# Substitutions in a nanobody against a Streptomyces aldolase

The target is a putative L-fuculose phosphate aldolase from Streptomyces.

Target sequence: MSGPRPSKEFPLHTAFYQRDAEARAVVHLHSRQATGASCLEPWSDKSALPPLTPYFVMRVGQTPLLPYAPPGDREQAERMRALPFPFRAALLQNHGPVVTGTSVRAAVETVVELEETAALLLALGSSAARLLTAEEARELARRYESPWGD

Starting nanobody, numbered sequentially along the chain: QVQLQESGGGLVQPGGSLRLSCAASGFTVSTYLMGWFRQAPGKEREFVAASIVANDVTNYADSVKGRFTISTDNAKNTVYLQMNSLNSGDTAVYYCAASRSQIARPRIPEFYDYWGQGTQVTVSS

A model of the two together, with the target as the first chain:
């Protein structure tokens, strides 16, 4: 997709394109469950969402939480651009997801899987849950060329 | 039966180092969310560090990043907190904690199921 008109989120869109030469679309939606997850403390420094399912690892990958900033904040966009690990999706704290893809369709499919993973996380709450191990996640990420780890 | 026993606290000069240990029994530390918290007199308990070894996850409070390191010896089923460059703000009782849930939010003490009795760290001025 060619870039949309500039908006309050334009710096984040530009930052994604600067990070990924193959990116062709950036999508920001008000996905309810992902927005809810953005209100929680992140699971790790690299991902707000844990590796609950192989589909999350394969289709989305690690999804950093960007600390709250007003829409259009240039410093938030620069912090995202400068993160030293790969990702195709990020959560904006108290706001929602921003996702990149090789097409609008690919980006939307990533947002849908991100939403499903967030829904699962919120439904599990503090339940004792087994996650994919680091080794299991790395193998999936290698096989499906998804962003996980360094 | 789950038990956590902290050790290694003591008196240390500013700029000094200490290594805290948390010996665990009744579960395997590498698959649990393991955390360190601290509480100074008259203050709320605050998050220090956490890890889930099985997931290669570590988290640190901003106030200790770069100075403290959480680590694990799986053979001894023990979690460590290496504390370097200590200052008076680090004086507190330090608690080891564990959560059965790898999806628990590591900075929130209410998500931890098990707690040790604590070990005192005092940084003298």
């Amino acid at each position: 997709m060619s870039g949309p008109r500039p908006s309050k989120e334009f710096p984040l869109h530009t930052a994604f394109y600067q990070r990924d030469a193959e990116a062709r679309a950036v999508v920001h939606l008000h996905s309810r469950q992902a927005t809810g997850a953005s209100c929680l403390e992140p699971w790790s420094d690299k991902s707000a969402l844990p590796p609950l399912t192989p589909y999350f690892v394969m289709r989305v990958g690690q999804t950093p939480l960007l600390p709250y900033a007003p829409p259009g904040d240039r410093e938030q966009a620069e912090r995202m651009r400068a993160l030293p690990f790969p990702f195709r999706a990020a959560l904006l704290q108290n706001h929602g997801p921003v996702v990149t893809g090789t097409s609008v369709r690919a980006a939307v499919e990533t947002v849908v899987e991100l939403e499903e993973t967030a829904a699962l996380l919120l439904a599990l709450g503090s339940s004792a849950a087994r996650l994919l191990t680091a080794e299991e996640a790395r193998e999936l990420a290698r096989r499906y060329e998804s962003p996980w780890g360094d | 039966q789950v038990q956590l026993q902290e050790s290694g606290g003591g008196l240390v000069q500013p700029g000094g180092s200490l290594r805290l240990s948390c010996a665990a029994s009744g579960f395997t530390v590498s698959t649990y969310l393991m955390g360190w918290f601290r509480q100074a007199p008259g203050k709320e308990r605050e998050f220090v560090a956490a890890s889930i070894v099985a997931n290669d996850v570590t988290n640190y409070a901003d106030s200790v990043k770069g100075r403290f390191t959480i680590s694990t010896d799986n053979a001894k089923n023990t979690v460590y907190l290496q504390m370097n460059s200590l200052n008076s703000g680090d004086t507190a009782v330090y608690y080891c904690a564990a959560s059965r849930s790898q999806i628990a939010r590591p900075r929130i003490p209410e998500f931890y199921d098990y707690w040790g009795q604590g070990t005192q760290v005092t940084v003298s001025s």

All structures and binding effects described here are computed predictions that only experiments could confirm.

## Design 1: Q102M

Binder Gln102, in CDR3, hydrogen-bonds through its backbone to target Trp43, and both touches target Leu131 and bonds to its backbone. Methionine leaves predicted binding about the same, so the starting nanobody remains the working design. Met102 keeps all but the Leu131 hydrogen bond, while binder Ser101 gains a bond to the target's Ser126 backbone. The amide appears dispensable.

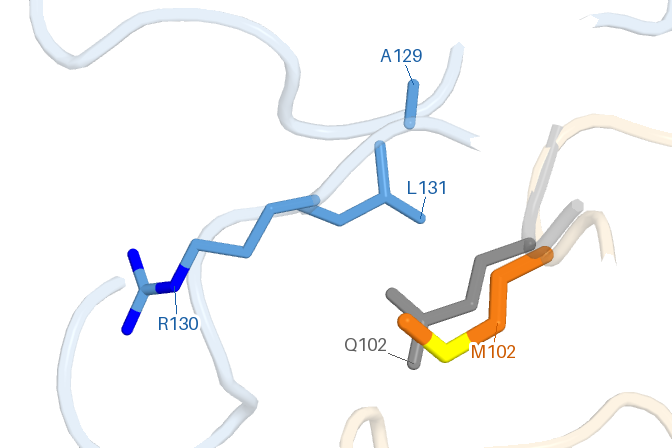
Q102M beside target Ala129, Arg130 and Leu131, with the old side chain gray, the new one orange and target residues blue. Throughout, dashed lines are the polar contacts of just the one model drawn; the text counts only contacts that most of the models share.

## Design 2: Q102D

Aspartate now replaces the same glutamine, which links target Trp43 and Leu131. The design is inferior by the score and is dropped. It cannot be placed reliably on the target, so its contacts are unknown. A short, charged side chain is plausibly a poor partner for nonpolar Leu131.

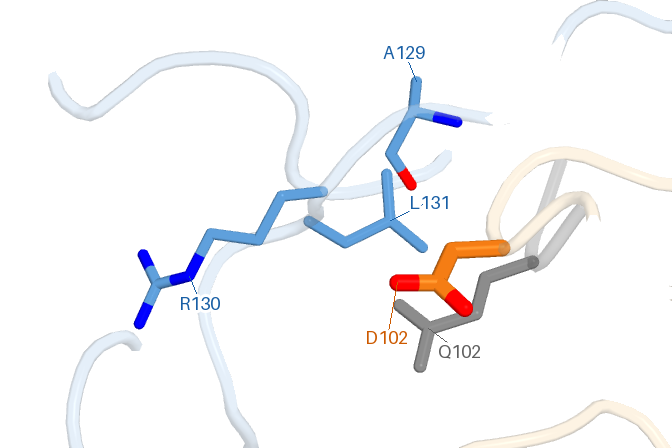
Q102D near target Ala129, Arg130 and Leu131.

## Design 3: F111N

Binder Phe111, late in CDR3, rests against target Ser126. Asparagine is predicted to strengthen binding, and F111N enters the working design. Asn111 has no persistent contact with the target, and binder Arg107 loses its salt bridge to target Glu41, so the contacts do not explain the gain.

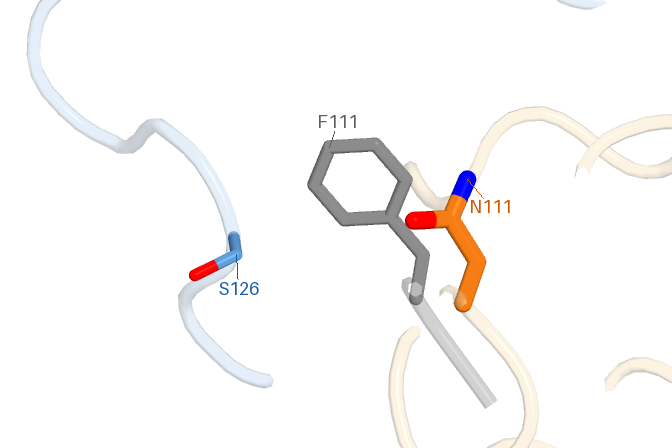
F111N beside target Ser126.

## Design 4: A54N/R105L

Binder Ala54, in CDR2, shares a backbone hydrogen bond with target Ala134. In CDR3, Arg105 lies along target Leu40, Glu41 and Pro42 and bonds to the Glu41 backbone. The pair is predicted to weaken binding and is discarded. Asn54 preserves the backbone bond, but Leu105 only touches Glu41, and binder Ile108 loses contact with that residue. Reduced coverage of this target loop may be responsible, though neither substitution is tested alone.

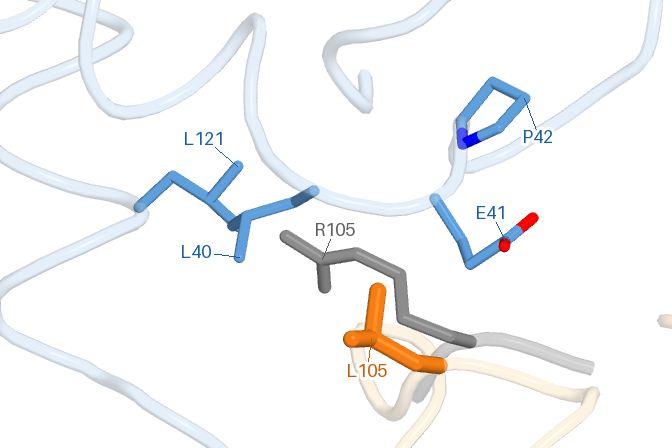
R105L with target Leu40, Glu41, Pro42 and Leu121.

## Design 5: R100K

Binder Arg100, in CDR3, only grazes target Ala128. With lysine the design is about equal by the score, and arginine stays. Lys100 makes the same marginal contact, suggesting that either long, positive side chain serves at this edge of the interface.

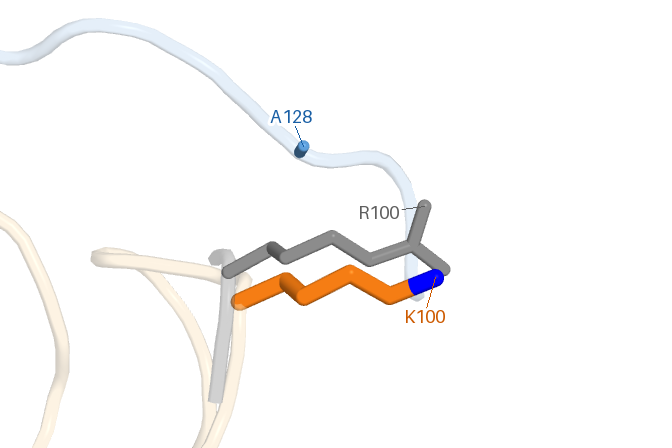
R100K beside target Ala128.

## Design 6: R100D

Aspartate reverses the charge of binder Arg100, which brushes target Ala128. This is predicted to weaken binding and is not retained. Asp100 also makes little contact, while binder Ile103 separates from target Leu121. Since lysine is tolerated, the negative charge or shorter reach may unsettle CDR3.

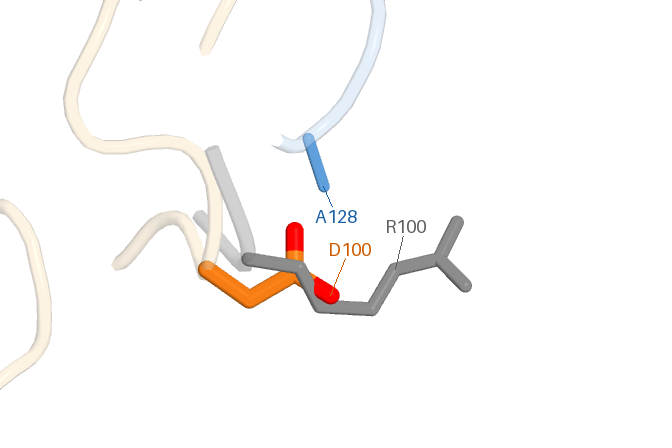
R100D beside target Ala128.

## Design 7: Q102F

Phenylalanine replaces binder Gln102, which in the working design contacts target Trp43 and Leu131 and also shares a backbone hydrogen bond with target Ala129. The result is far inferior by the score and is rejected. No dependable bound arrangement emerges. The rigid ring is probably too bulky for a space that accepts flexible glutamine and methionine.

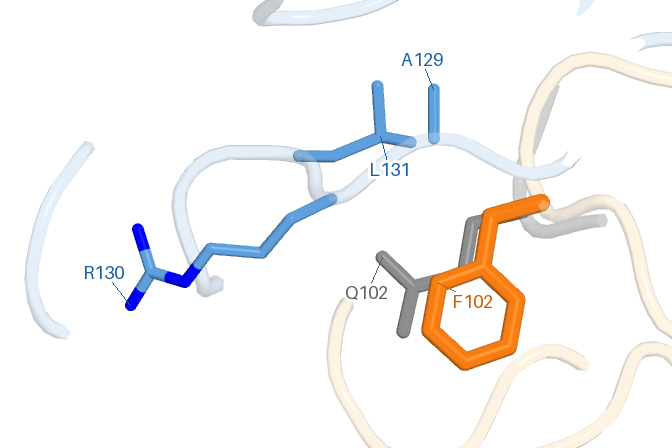
Q102F near target Ala129, Arg130 and Leu131.

## Design 8: I103Q

Binder Ile103, in CDR3, sits against a nonpolar patch formed by target Leu121, Leu124, Ala129 and Leu131. Glutamine is superior by the score, and I103Q joins F111N in the working design.

Gln103 touches target Pro50 and Leu121 and hydrogen-bonds to the backbone of target Gly125 and Ser127. Its methylene groups can preserve some packing while its amide pairs with the loop's peptide groups. This apparently outweighs losses elsewhere: binder Asn55 leaves target Leu131, and binder Gln102 and Arg105 give up their bonds to the target backbone at Leu131 and Glu41, respectively.

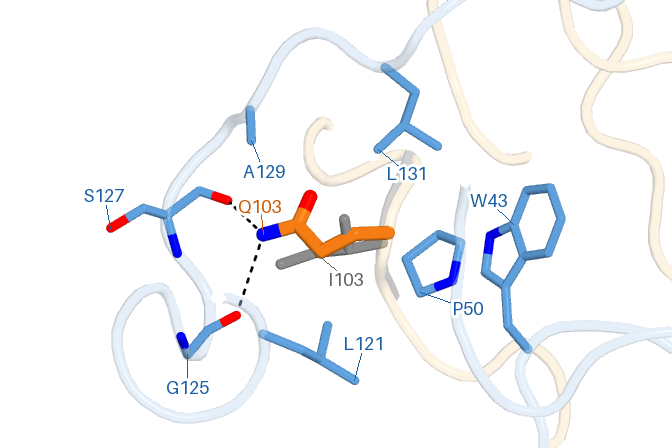
I103Q among target Pro50, Leu121, Gly125, Ser127, Ala129 and Leu131.

## Design 9: N55Y/T58N

In CDR2, binder Asn55 touches target Trp43 and bonds to the target's Leu132 backbone, while binder Thr58 scarcely reaches target Asp45. The combination is predicted to weaken binding greatly and is dropped.

Tyr55 spreads over target Trp43 and Leu131 through Thr133, bonding to the Leu131 backbone instead, and Asn58 stays peripheral. Binder Gln103 trades target Leu121 and Gly125 for Ala129 and Leu131. The larger ring may disturb the neighboring CDR3 contacts, although Asn58 could share the blame.

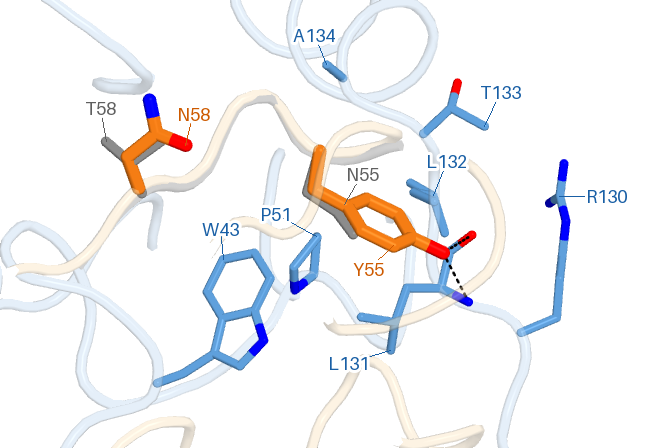
N55Y/T58N with target Trp43, Leu131, Leu132 and Thr133.

## Design 10: R105Y

Binder Arg105 now lies against target Leu40 and Glu41. Tyrosine is inferior by the score, so the working design stands. Tyr105 reaches only Glu41, and binder Pro106 and Ile108 lose target Trp43 and Glu41, respectively. Binder Arg100 and Ser101 gain packing against target Ala128 and Ser126, but this seems not to compensate for the looser fit around Leu40.

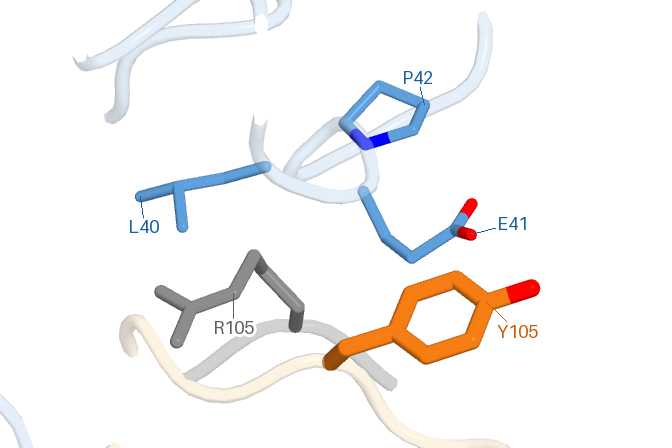
R105Y with target Leu40, Glu41 and Pro42.

## Design 11: V53P/R105Q

Binder Val53, in CDR2, has no lasting target contact, whereas binder Arg105 touches target Leu40 and Glu41. Together the substitutions are predicted to strengthen binding greatly, and both are carried forward. Pro53 likewise lacks a steady partner, and Gln105 touches the same residues as arginine, so the contacts leave the gain unexplained. Proline restricts backbone rotation and might stiffen CDR2, but this design cannot separate the two effects.

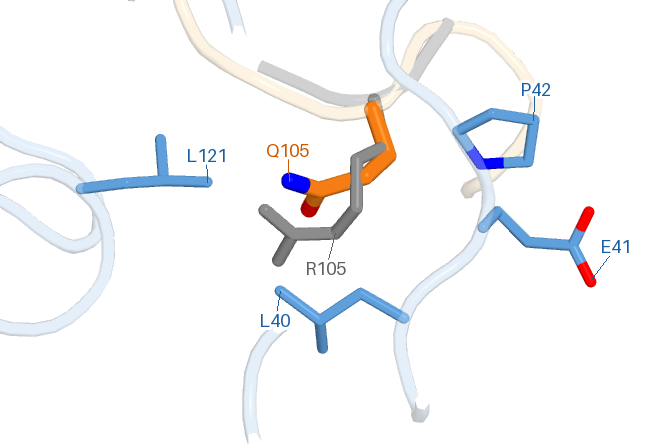
R105Q with target Leu40, Glu41, Pro42 and Leu121.

## Design 12: A54F

Binder Ala54 meets the target through a backbone hydrogen bond with Ala134, a helix residue. Phenylalanine is far inferior by the score, and alanine stays. The bond survives and the ring adds contact with target Thr133, so no lost contact accounts for the result. The close approach of the backbones may leave too little room for bulk.

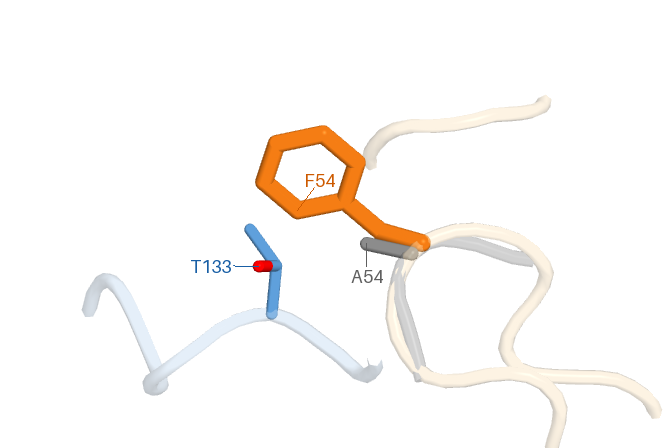
A54F beside target Thr133.

## Design 13: S101D/A104G

In CDR3, binder Ser101 touches target Ser126 and bonds to the backbone there and at Ser127, while binder Ala104 skims target Trp43. This pair is predicted to weaken binding sharply and is discarded. Its placement on the target is uncertain. Aspartate cannot donate hydrogen bonds as a hydroxyl does, and glycine can loosen a loop, so either or both could be responsible.

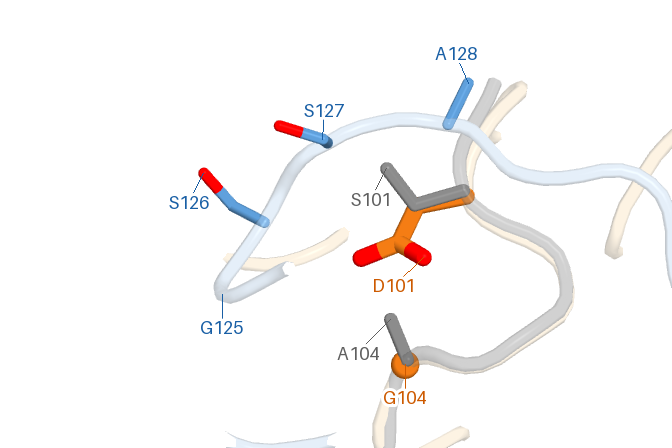
S101D/A104G near target Gly125, Ser126, Ser127 and Ala128.

## Design 14: Q103V/R107Y

Binder Gln103 touches target Pro50 and Leu121 and bonds to the target backbone at Gly125 and Ser127. Further along CDR3, Arg107 now forms a salt bridge with target Asp45. The double substitution is inferior by the score and is not kept.

Val103 rests on target Leu121, Ala129 and Leu131, and Tyr107 on target Glu41. Nearby contacts shift: binder Gln102 regains bonds to target Ala129 and Leu131, while binder Gln105 loses target Leu40. Giving up the amide's hydrogen bonds, the salt bridge or both probably costs more than the new contacts return.

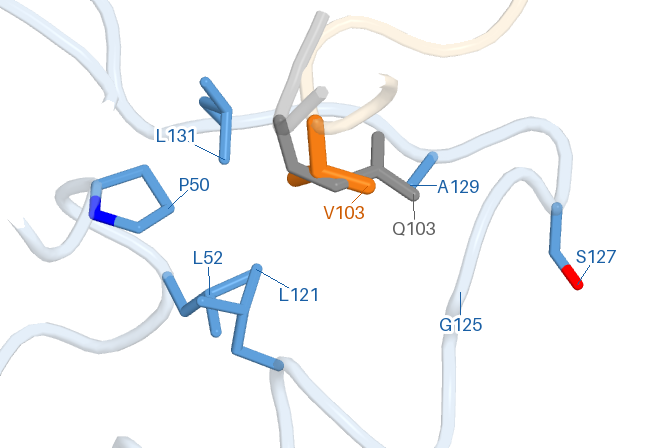
Q103V among target Pro50, Leu121, Gly125, Ser127, Ala129 and Leu131.

## Design 15: Q102L

Binder Gln102 lies against target Leu131 and bonds through its backbone to target Trp43. Leucine leaves predicted binding essentially unchanged and is not adopted. Leu102 keeps both interactions. Taken with methionine, aspartate and phenylalanine, this suggests that the position needs an uncharged side chain of moderate size.

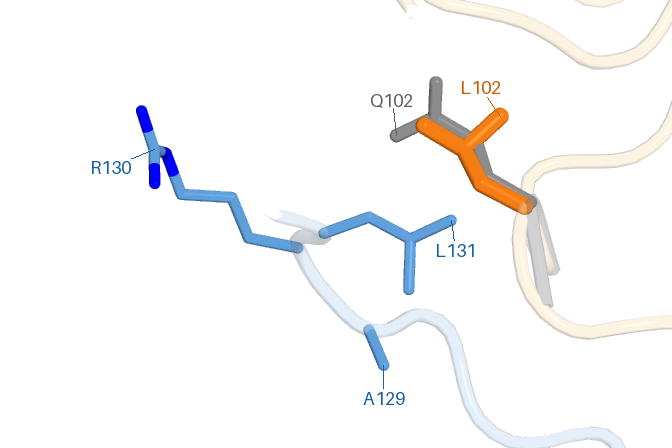
Q102L near target Ala129, Arg130 and Leu131.

## Design 16: Q105R

Binder Gln105, against target Leu40 and Glu41, reverts to arginine while Pro53 remains. The reversion is predicted to weaken binding, so glutamine stays. Arg105 touches the same residues, leaving the cause unclear, but the comparison isolates a benefit from Gln105 even beside an acidic residue. Because this loss is smaller than the gain in design 11, Pro53 may contribute too.

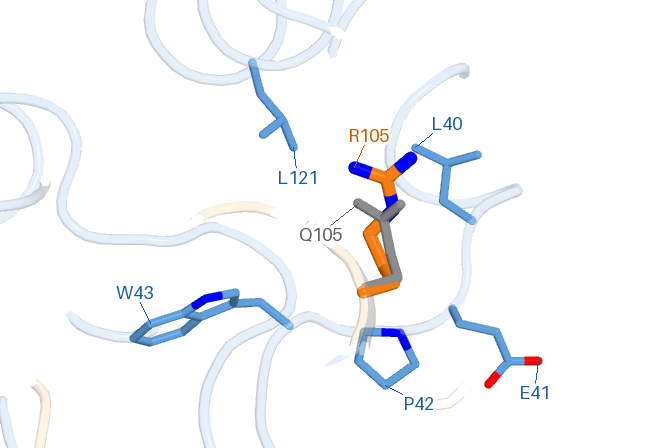
Q105R with target Leu40, Glu41, Pro42, Trp43 and Leu121.

## Design 17: D56S

Binder Asp56, in CDR2, touches target Ala134 and forms a salt bridge with target Arg138. Serine is comparable by the score, and the working design keeps aspartate. Ser56 loses the bridge and hardly reaches Ala134. The ion pair seems to add little, perhaps because water solvates the separated charges about as well.

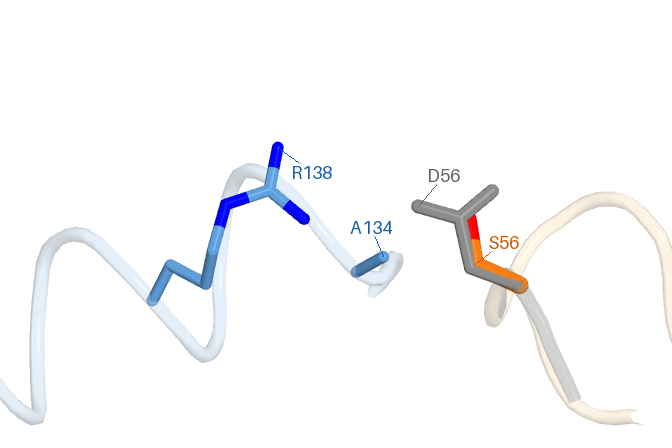
D56S beside target Ala134 and Arg138.

## Design 18: R100N/S101F

Binder Arg100 now rests on target Ala128, and binder Ser101 bonds to the target backbone at Ser126 and Ser127. This design is inferior by the score and is set aside. Asn100 makes only faint contact with Ala128, Phe101 covers Ser126 through Ala128 without hydrogen bonds, and binder Gln103 moves a bond from target Gly125 to Ala129. Losing the hydroxyl is a plausible cause, though the effect of Asn100 is not isolated.

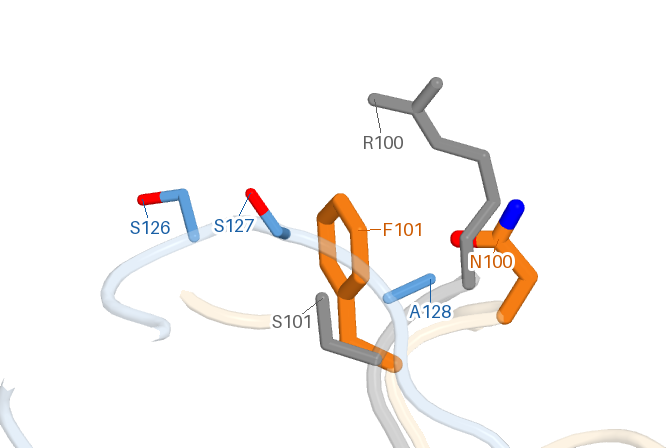
R100N/S101F near target Ser126, Ser127 and Ala128.

## The final design and what the target favors

Design 11 is the best overall. It carries V53P/I103Q/R105Q/F111N, is far superior to the starting nanobody by the score, and has a confidently modelled interface.

Final sequence: QVQLQESGGGLVQPGGSLRLSCAASGFTVSTYLMGWFRQAPGKEREFVAASIPANDVTNYADSVKGRFTISTDNAKNTVYLQMNSLNSGDTAVYYCAASRSQQAQPRIPENYDYWGQGTQVTVSS

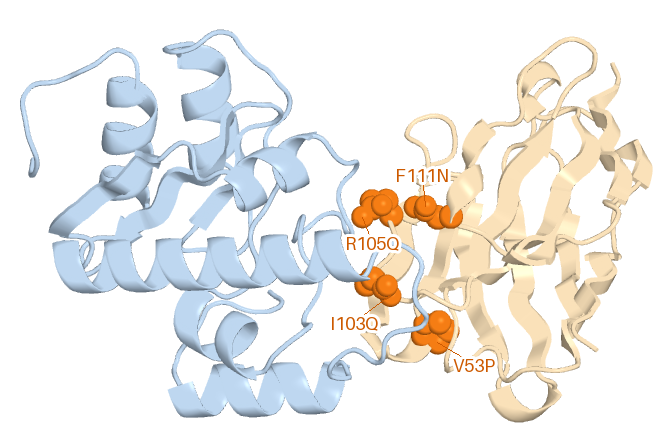
The final complex, with the target pale blue, the binder pale orange and side chains that differ from the start as orange spheres.

The predictions favor a CDR3 that spans two target stretches, Leu40 to Asp45 and Gly125 to Leu131, largely with neutral polar side chains. Glutamine is preferred at binder position 103, where it combines packing with bonds to the target backbone, and at 105, against target Leu40 and Glu41. Position 102 accepts glutamine, methionine or leucine, position 100 accepts arginine or lysine, and position 111 prefers asparagine to phenylalanine. Binder Pro53, Ser101 and Arg107 appear worth keeping, though the evidence comes only from paired substitutions.

In CDR2, the predictions favor compact residues at 54 and 55, which bond to the target backbone at Ala134 and Leu132. Binder Ile52, Asn55 and Val57 gather around target Trp43, while the salt bridge from binder Asp56 appears optional.

The predictions disfavor aspartate at binder positions 100 and 102 and aromatic rings at 54, 102 and 105. Rings at 55, 101 and 107 also appear only in inferior designs, each alongside another substitution, so added bulk is best avoided at this site.